Mutating a minibinder against a BrnT family toxin

The target is a bacterial toxin of the BrnT family.

Target sequence: MNHLTFEWDSAKDASNLMKHGVSFSEAKTVFTDEFARLIADPDHSEDEDRFLLLGTSINSRLLVVCHCIREGEVIRVISARKADKRERKVYEGYRNA

Starting binder: MSKKTRKAKLMLLSLVALIEASDGDNEEARKLIKEARELIKKGDYLEAADKLAEYMIDEDAVQEAKELLEQQ

Predicted structure:
């Protein structure tokens, strides 16, 4: 039985969709990409609760999903956006290795 | 718990979540997930990292977590 749960703030989901064109419902599907890469955010290295997941969504878009892990195997989605060119090169390099 | 150890723990939990979401119907993956979660719950983070390394998911992230644990 899968007990992985995703949660998010509905107002942030709406705002993220307006700003970035990415819903959190799509963002969570990046976790189904077996080639996704977990990345520490170098600009926020002191924020130990948040990580970036770089991977392909069910809609075939390469996204960066900011998330944190809550007790009980809950993933809180904080923000999501399309990957930039540098991030795409990282992802493509990993898949081709 | 040091800040580096907490970061490593959270990285390991995120990697476990990635395995469950991407391959959670696989019996070998389900067994690995269960074992890794038990090790993390006990505070055996290096052992959990080694278990995740056997799965070969995101080797760089696993190595970063191990390095954080060894720097404390």
């Amino acid at each position: 039985m899968n007990h992985l749960t995703f949660e998010w703030d509905s107002a942030k989901d709406a705002s993220n969709l307006m700003k970035h064109g990415v819903s959190f419902s799509e963002a969570k599907t990046v976790f189904t990409d077996e080639f996704a890469r977990l990345i520490a955010d170098p600009d926020h290295s002191e924020d130990e609760d948040r990580f970036l997941l770089l991977g392909t969504s069910i809609n075939s878009r390469l996204l960066v999903v900011c998330h944190c892990i809550r007790e009980g195997e809950v993933i809180r989605v904080i923000s999501a956006r399309k990957a930039d060119k540098r991030e795409r090169k990282v992802y493509e390099g990993y898949r081709n290795a | 718990m040091s800040k580096k150890t907490r970061k490593a723990k959270l990285m390991l939990l995120s990697l476990v979540a990635l395995i469950e979401a991407s391959d959670g119907d696989n019996e070998e993956a389900r067994k690995l997930i269960k074992e890794a979660r038990e090790l993390i719950k006990k505070g055996d983070y290096l052992e959990a990292a080694d278990k995740l390394a056997e799965y070969m998911i995101d080797e760089d992230a696993v190595q970063e977590a191990k390095e954080l644990l060894e720097q404390q």

Every structure and change in binding described here comes from a model's prediction for each variant, not from measurement.

Round 1 applies K4R+L15I to the starting binder, the first reference, and the variant scores far below it. The model cannot place it reliably on the target. In the reference, binder K4 has no steady contact, while L15, also on the first helix, rests against target L38. Isoleucine branches nearer the backbone and may fit less well there, but either mutation could be responsible.

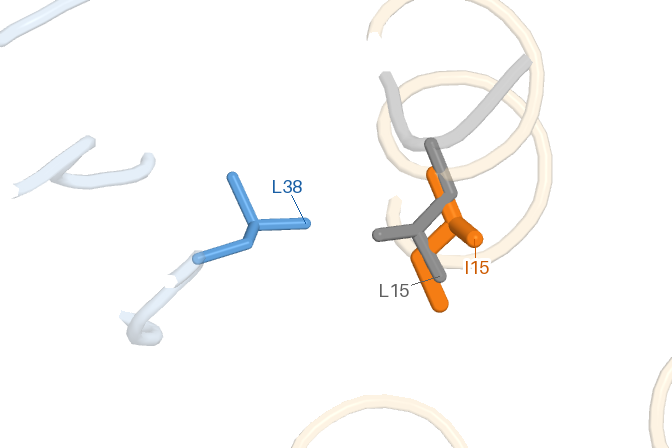
L15I beside target L38, with the old side chain gray, the new one orange and target residues blue. Throughout, dashed lines are the polar contacts of just the one model drawn; the description keeps to bonds found in a majority of the models.

Round 2 tries A21E+D58S, which greatly underperforms in silico. No dependable binding mode emerges. Binder A21 lies against target F31, probably a poor site for a charge. D58, in a binder loop, forms a salt bridge with target R37 that serine cannot reproduce.

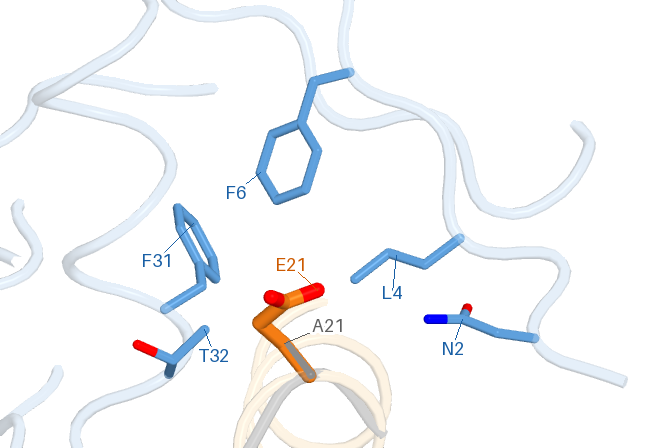
A21E laid onto the reference pose, near target L4, F31 and T32.

In round 3, L10M+L18F is predicted to bind much more weakly. Its position on the target is uncertain. Binder L10 originally contacts target D49 and F51, and L18 sits among target F31, A36 and L53. Both replacements are hydrophobic, so shape may be the difficulty, with the phenyl ring perhaps too large.

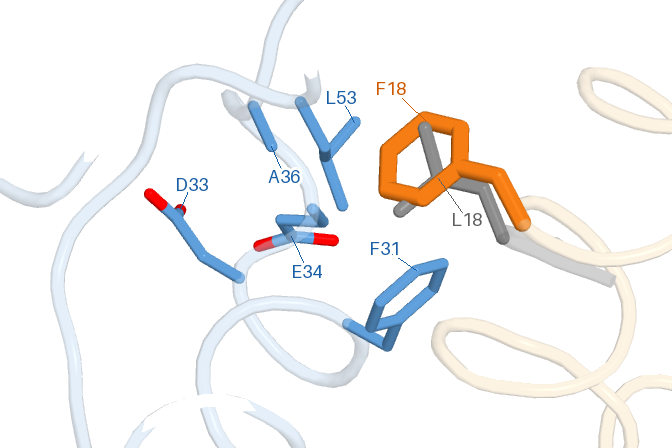
L18F near target F31, A36 and L53.

Round 4 introduces L10Q+E64V and scores about level with the reference, which stays. Binder Q10 keeps the contact with target F51, leaves D49, and reaches I69, hydrogen bonding to its backbone. Binder E64 only grazes target A40, and valine makes no lasting contact. Position 10 apparently tolerates a polar residue.

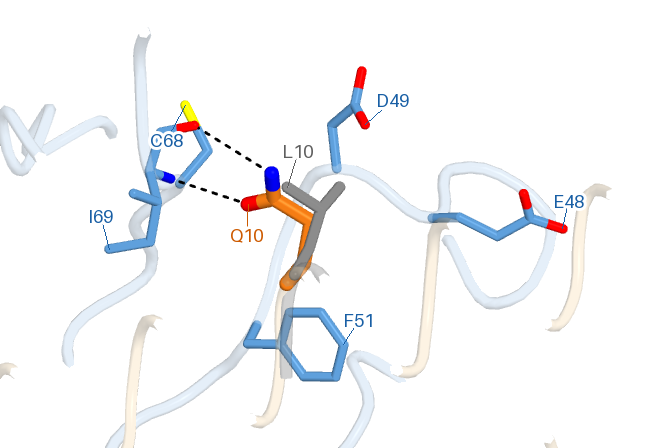
L10Q near target D49, F51 and I69.

Round 5, A21S+S22P, scores far below the reference. The model finds no convincing complex. Binder A21 and S22 normally meet target F31, T32 and E34. Serine adds polarity beside the aromatic ring, and proline lacks the amide hydrogen that helices use, so it may distort this stretch.

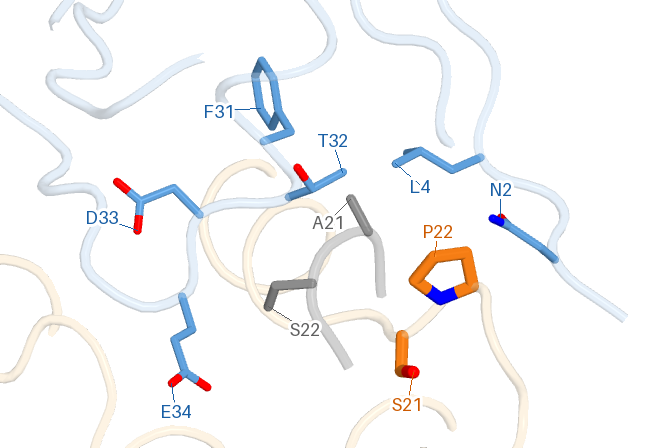
A21S+S22P laid onto the reference pose, near target F31, T32 and E34.

Round 6 makes the single mutation M11V, and the binder underperforms heavily in silico. It no longer docks convincingly. Binder M11 lies across L38 and F51 on the target's strands. A long, flexible methionine can adapt to that surface, whereas short, branched valine probably cannot.

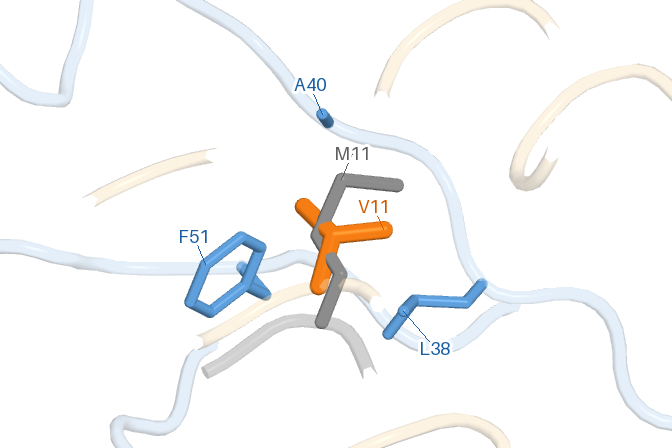
M11V near target L38, A40 and F51.

With L18D+S22E in round 7, predicted binding is much weaker. No reliable placement is found. Aspartate at binder position 18 would face hydrophobic target F31 and L53, and glutamate at 22 would approach target E34. Both charge burial and repulsion are plausible causes.

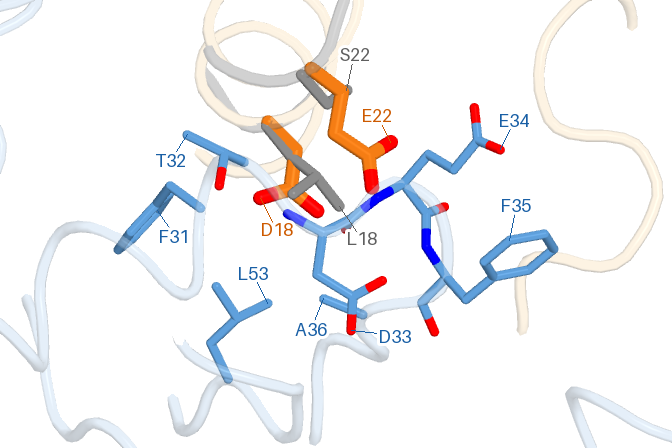
L18D+S22E laid onto the reference pose, near target F31, E34 and L53.

Round 8 tests A17E+R37G, which scores far below the reference. The complex is again poorly defined. Binder A17 nestles against target L4 and I75, where a carboxylate seems ill suited. Glycine removes the salt bridge from binder R37 to target E73 and may also loosen the binder's second helix.

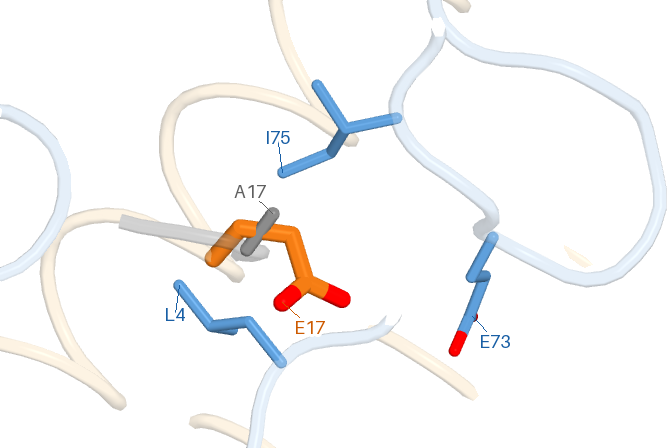
A17E near target L4, E73 and I75.

Round 9 tries L10S alone, which outperforms the reference in silico and replaces it. Serine still touches target F51 but leaves D49, which binder K7 now contacts. Binder L13 gains target E73 and A17 gains target F31, while E20 loses target N2. A small polar residue may suit the acidic edge of this site and let the helix settle differently.

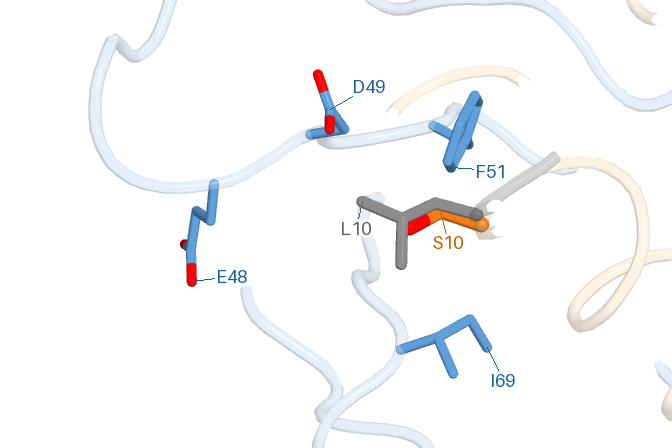
L10S near target D49, F51 and I69.

Round 10 adds M11F+L18V and is predicted to bind far more weakly than the new reference. Binder F11 keeps target L38 and F51 and extends to I39 and A40. Binder V18 keeps target F31 and exchanges A36 for L53, and binder I57 picks up target F35 and Y94. The broader contact does not explain the loss, and this round cannot separate the mutations.

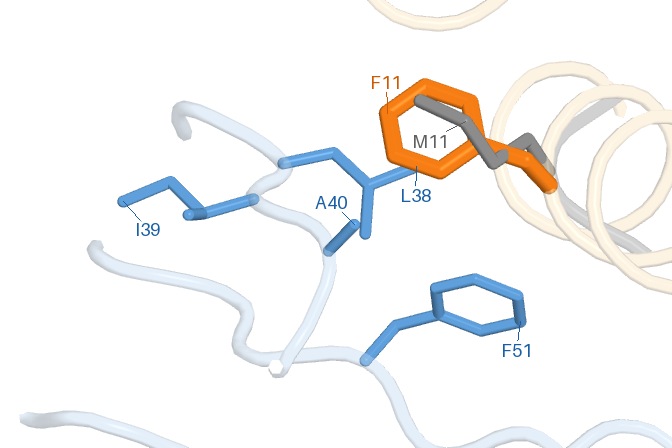
M11F near target L38, I39, A40 and F51.

In round 11, K3R+S14T scores roughly the same as the reference and is not kept. Binder R3 brushes target E46, where lysine had no steady partner. Binder S14 contacts target L38 and I69 and hydrogen bonds to H67, but threonine retains only L38. Nearby, binder A17 trades target F31 and I75 for L4. Gains and losses may be cancelling.

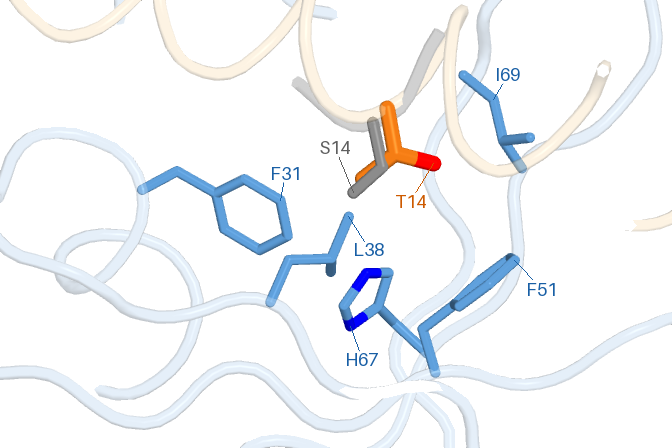
S14T near target L38, H67 and I69.

Round 12 combines K3R+I57P, scores above the reference and is carried forward. Binder R3 now forms a salt bridge with target E46. In the binder loop, proline gives up the faint contact of I57 with target E34. The salt bridge to target R37 passes from binder D58 to E59, while the D58 backbone hydrogen bonds to that arginine. Binder M11 loses target L38. The new charge pair, the altered loop or both could account for the gain.

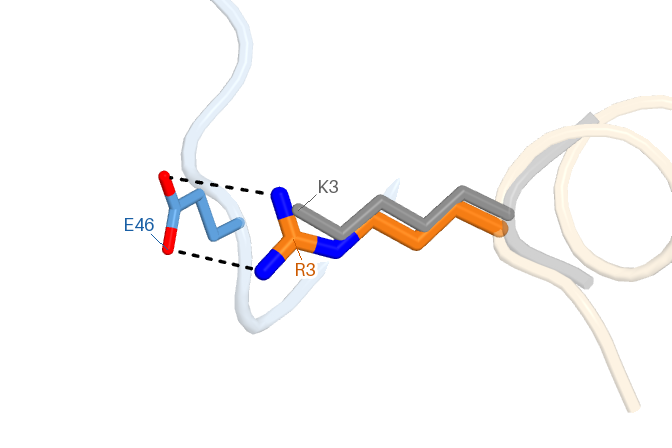
K3R beside target E46.

Round 13, V16L+L18V, is predicted to bind more tightly and becomes the reference. Binder V16 only skims target E73, and leucine has no steady contact, though it generally favors helices more. V18 again keeps target F31 and swaps A36 for L53. Neither mutation can be credited alone, but valine is evidently acceptable at 18, which points toward M11F as the problem in round 10.

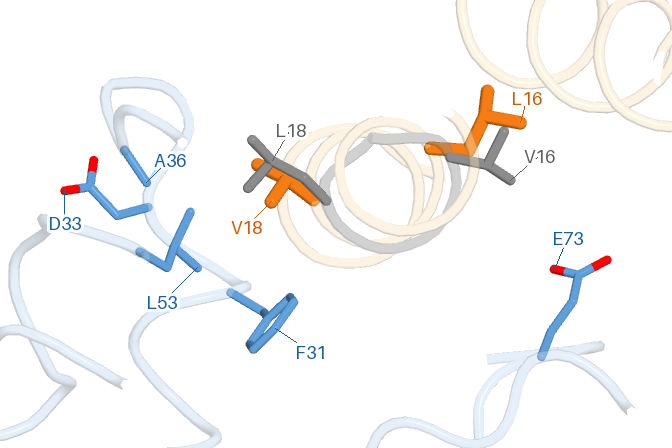
V16L+L18V near target F31, A36, L53 and E73.

Round 14 tests M11F+D23K, which underperforms by a wide margin in silico. Binder F11 adds target L38 to methionine's contact with F51, and binder K23 reaches target E34, where aspartate had no steady contact. These contacts look favorable and leave the result unexplained, although phenylalanine at 11 again accompanies a large loss.

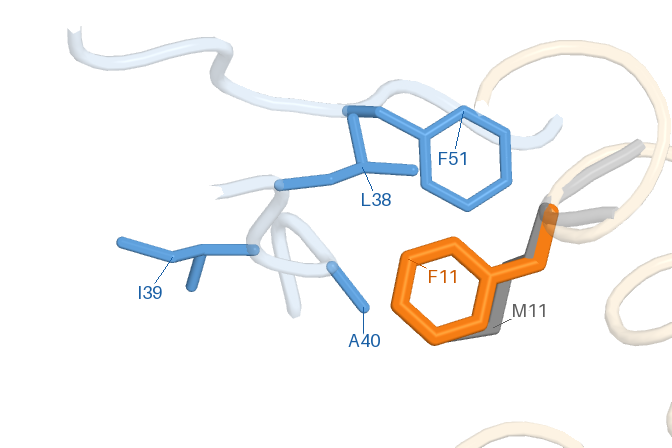
M11F beside target L38 and F51.

Round 15 makes S14T by itself, and it scores below the reference. Threonine touches target L38 and H67 but loses the hydrogen bond to H67 and the contact with I69, as in round 11. Its extra methyl group probably keeps the hydroxyl from sitting as serine's does. K3R may have masked that cost earlier.

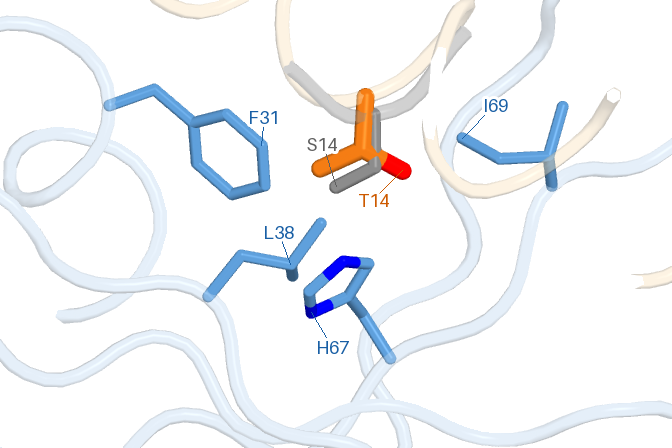
S14T near target L38, H67 and I69.

In round 16, D60W is predicted to bind much more weakly. Binder D60, on the fourth helix, has no steady target contact in this reference, and tryptophan only grazes target R37 and L38. The contacts offer little explanation, though removing an acid near the target's arginine or disturbing the start of the helix might matter.

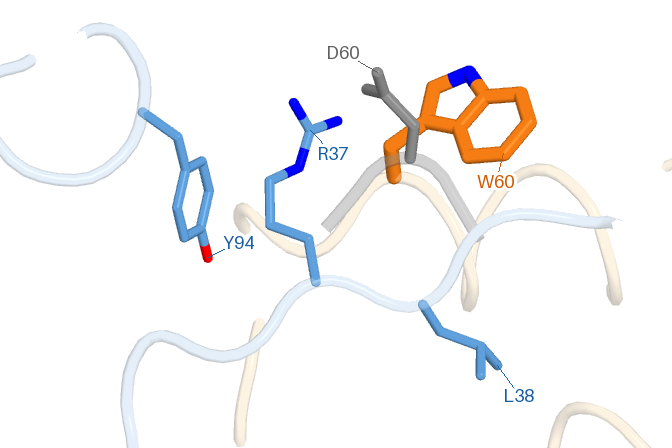
D60W near target R37, L38 and Y94.

Round 17 tries M11F+A21M and scores far below the reference. Binder F11 again spreads over target L38, I39, A40 and F51. Binder M21 keeps alanine's contacts with target F31 and T32 and adds L4 and F6. The extra bulk may prevent the helix from seating well, but with M11F present, the effect of A21M is unknown.

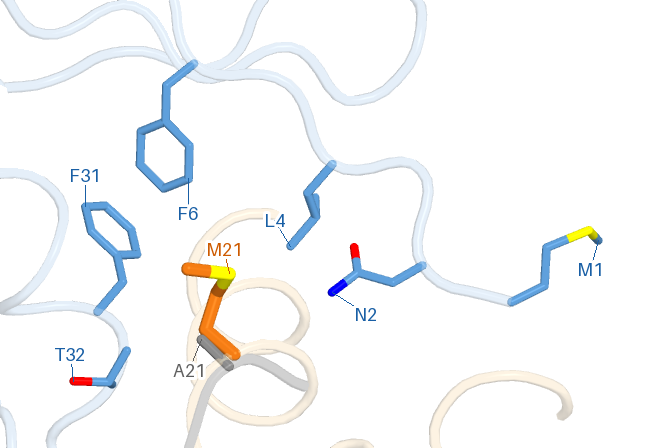
A21M near target L4, F6, F31 and T32.

The best design is the round 13 reference, carrying K3R+L10S+V16L+L18V+I57P. It scores far above the starting binder, and its interface is predicted with confidence.

Final binder: MSRKTRKAKSMLLSLLAVIEASDGDNEEARKLIKEARELIKKGDYLEAADKLAEYMPDEDAVQEAKELLEQQ

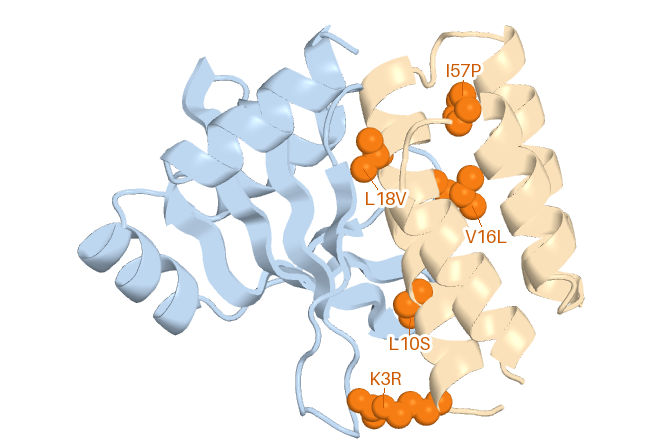
The final complex, with the target pale blue, the binder pale orange and side chains that differ from the start as orange spheres.

The predictions favor a binder whose first helix lies along the target's hydrophobic surface with modestly sized side chains. They favor serine at binder position 10 and methionine at 11, both against target F51, and serine at 14 to hydrogen bond with target H67. Binder L13 and L15 cover target I69 and L38. Alanines at 17 and 21 and an aliphatic residue at 18, valine or leucine, surround target F31, with binder S22 beside target T32 and E34.

Around this core, the favored design pairs opposite charges: binder R3 near target E46, binder R37 with target E73, and binder E59 with target R37. The clearest mutations to avoid, each tested alone, are M11V, D60W and, less severely, S14T. Phenylalanine at 11 or 18, acids at 17, 18 or 21, and proline at 22 also appear disfavored, though they were tested only in combination. Touching more of this target does not by itself improve predicted binding.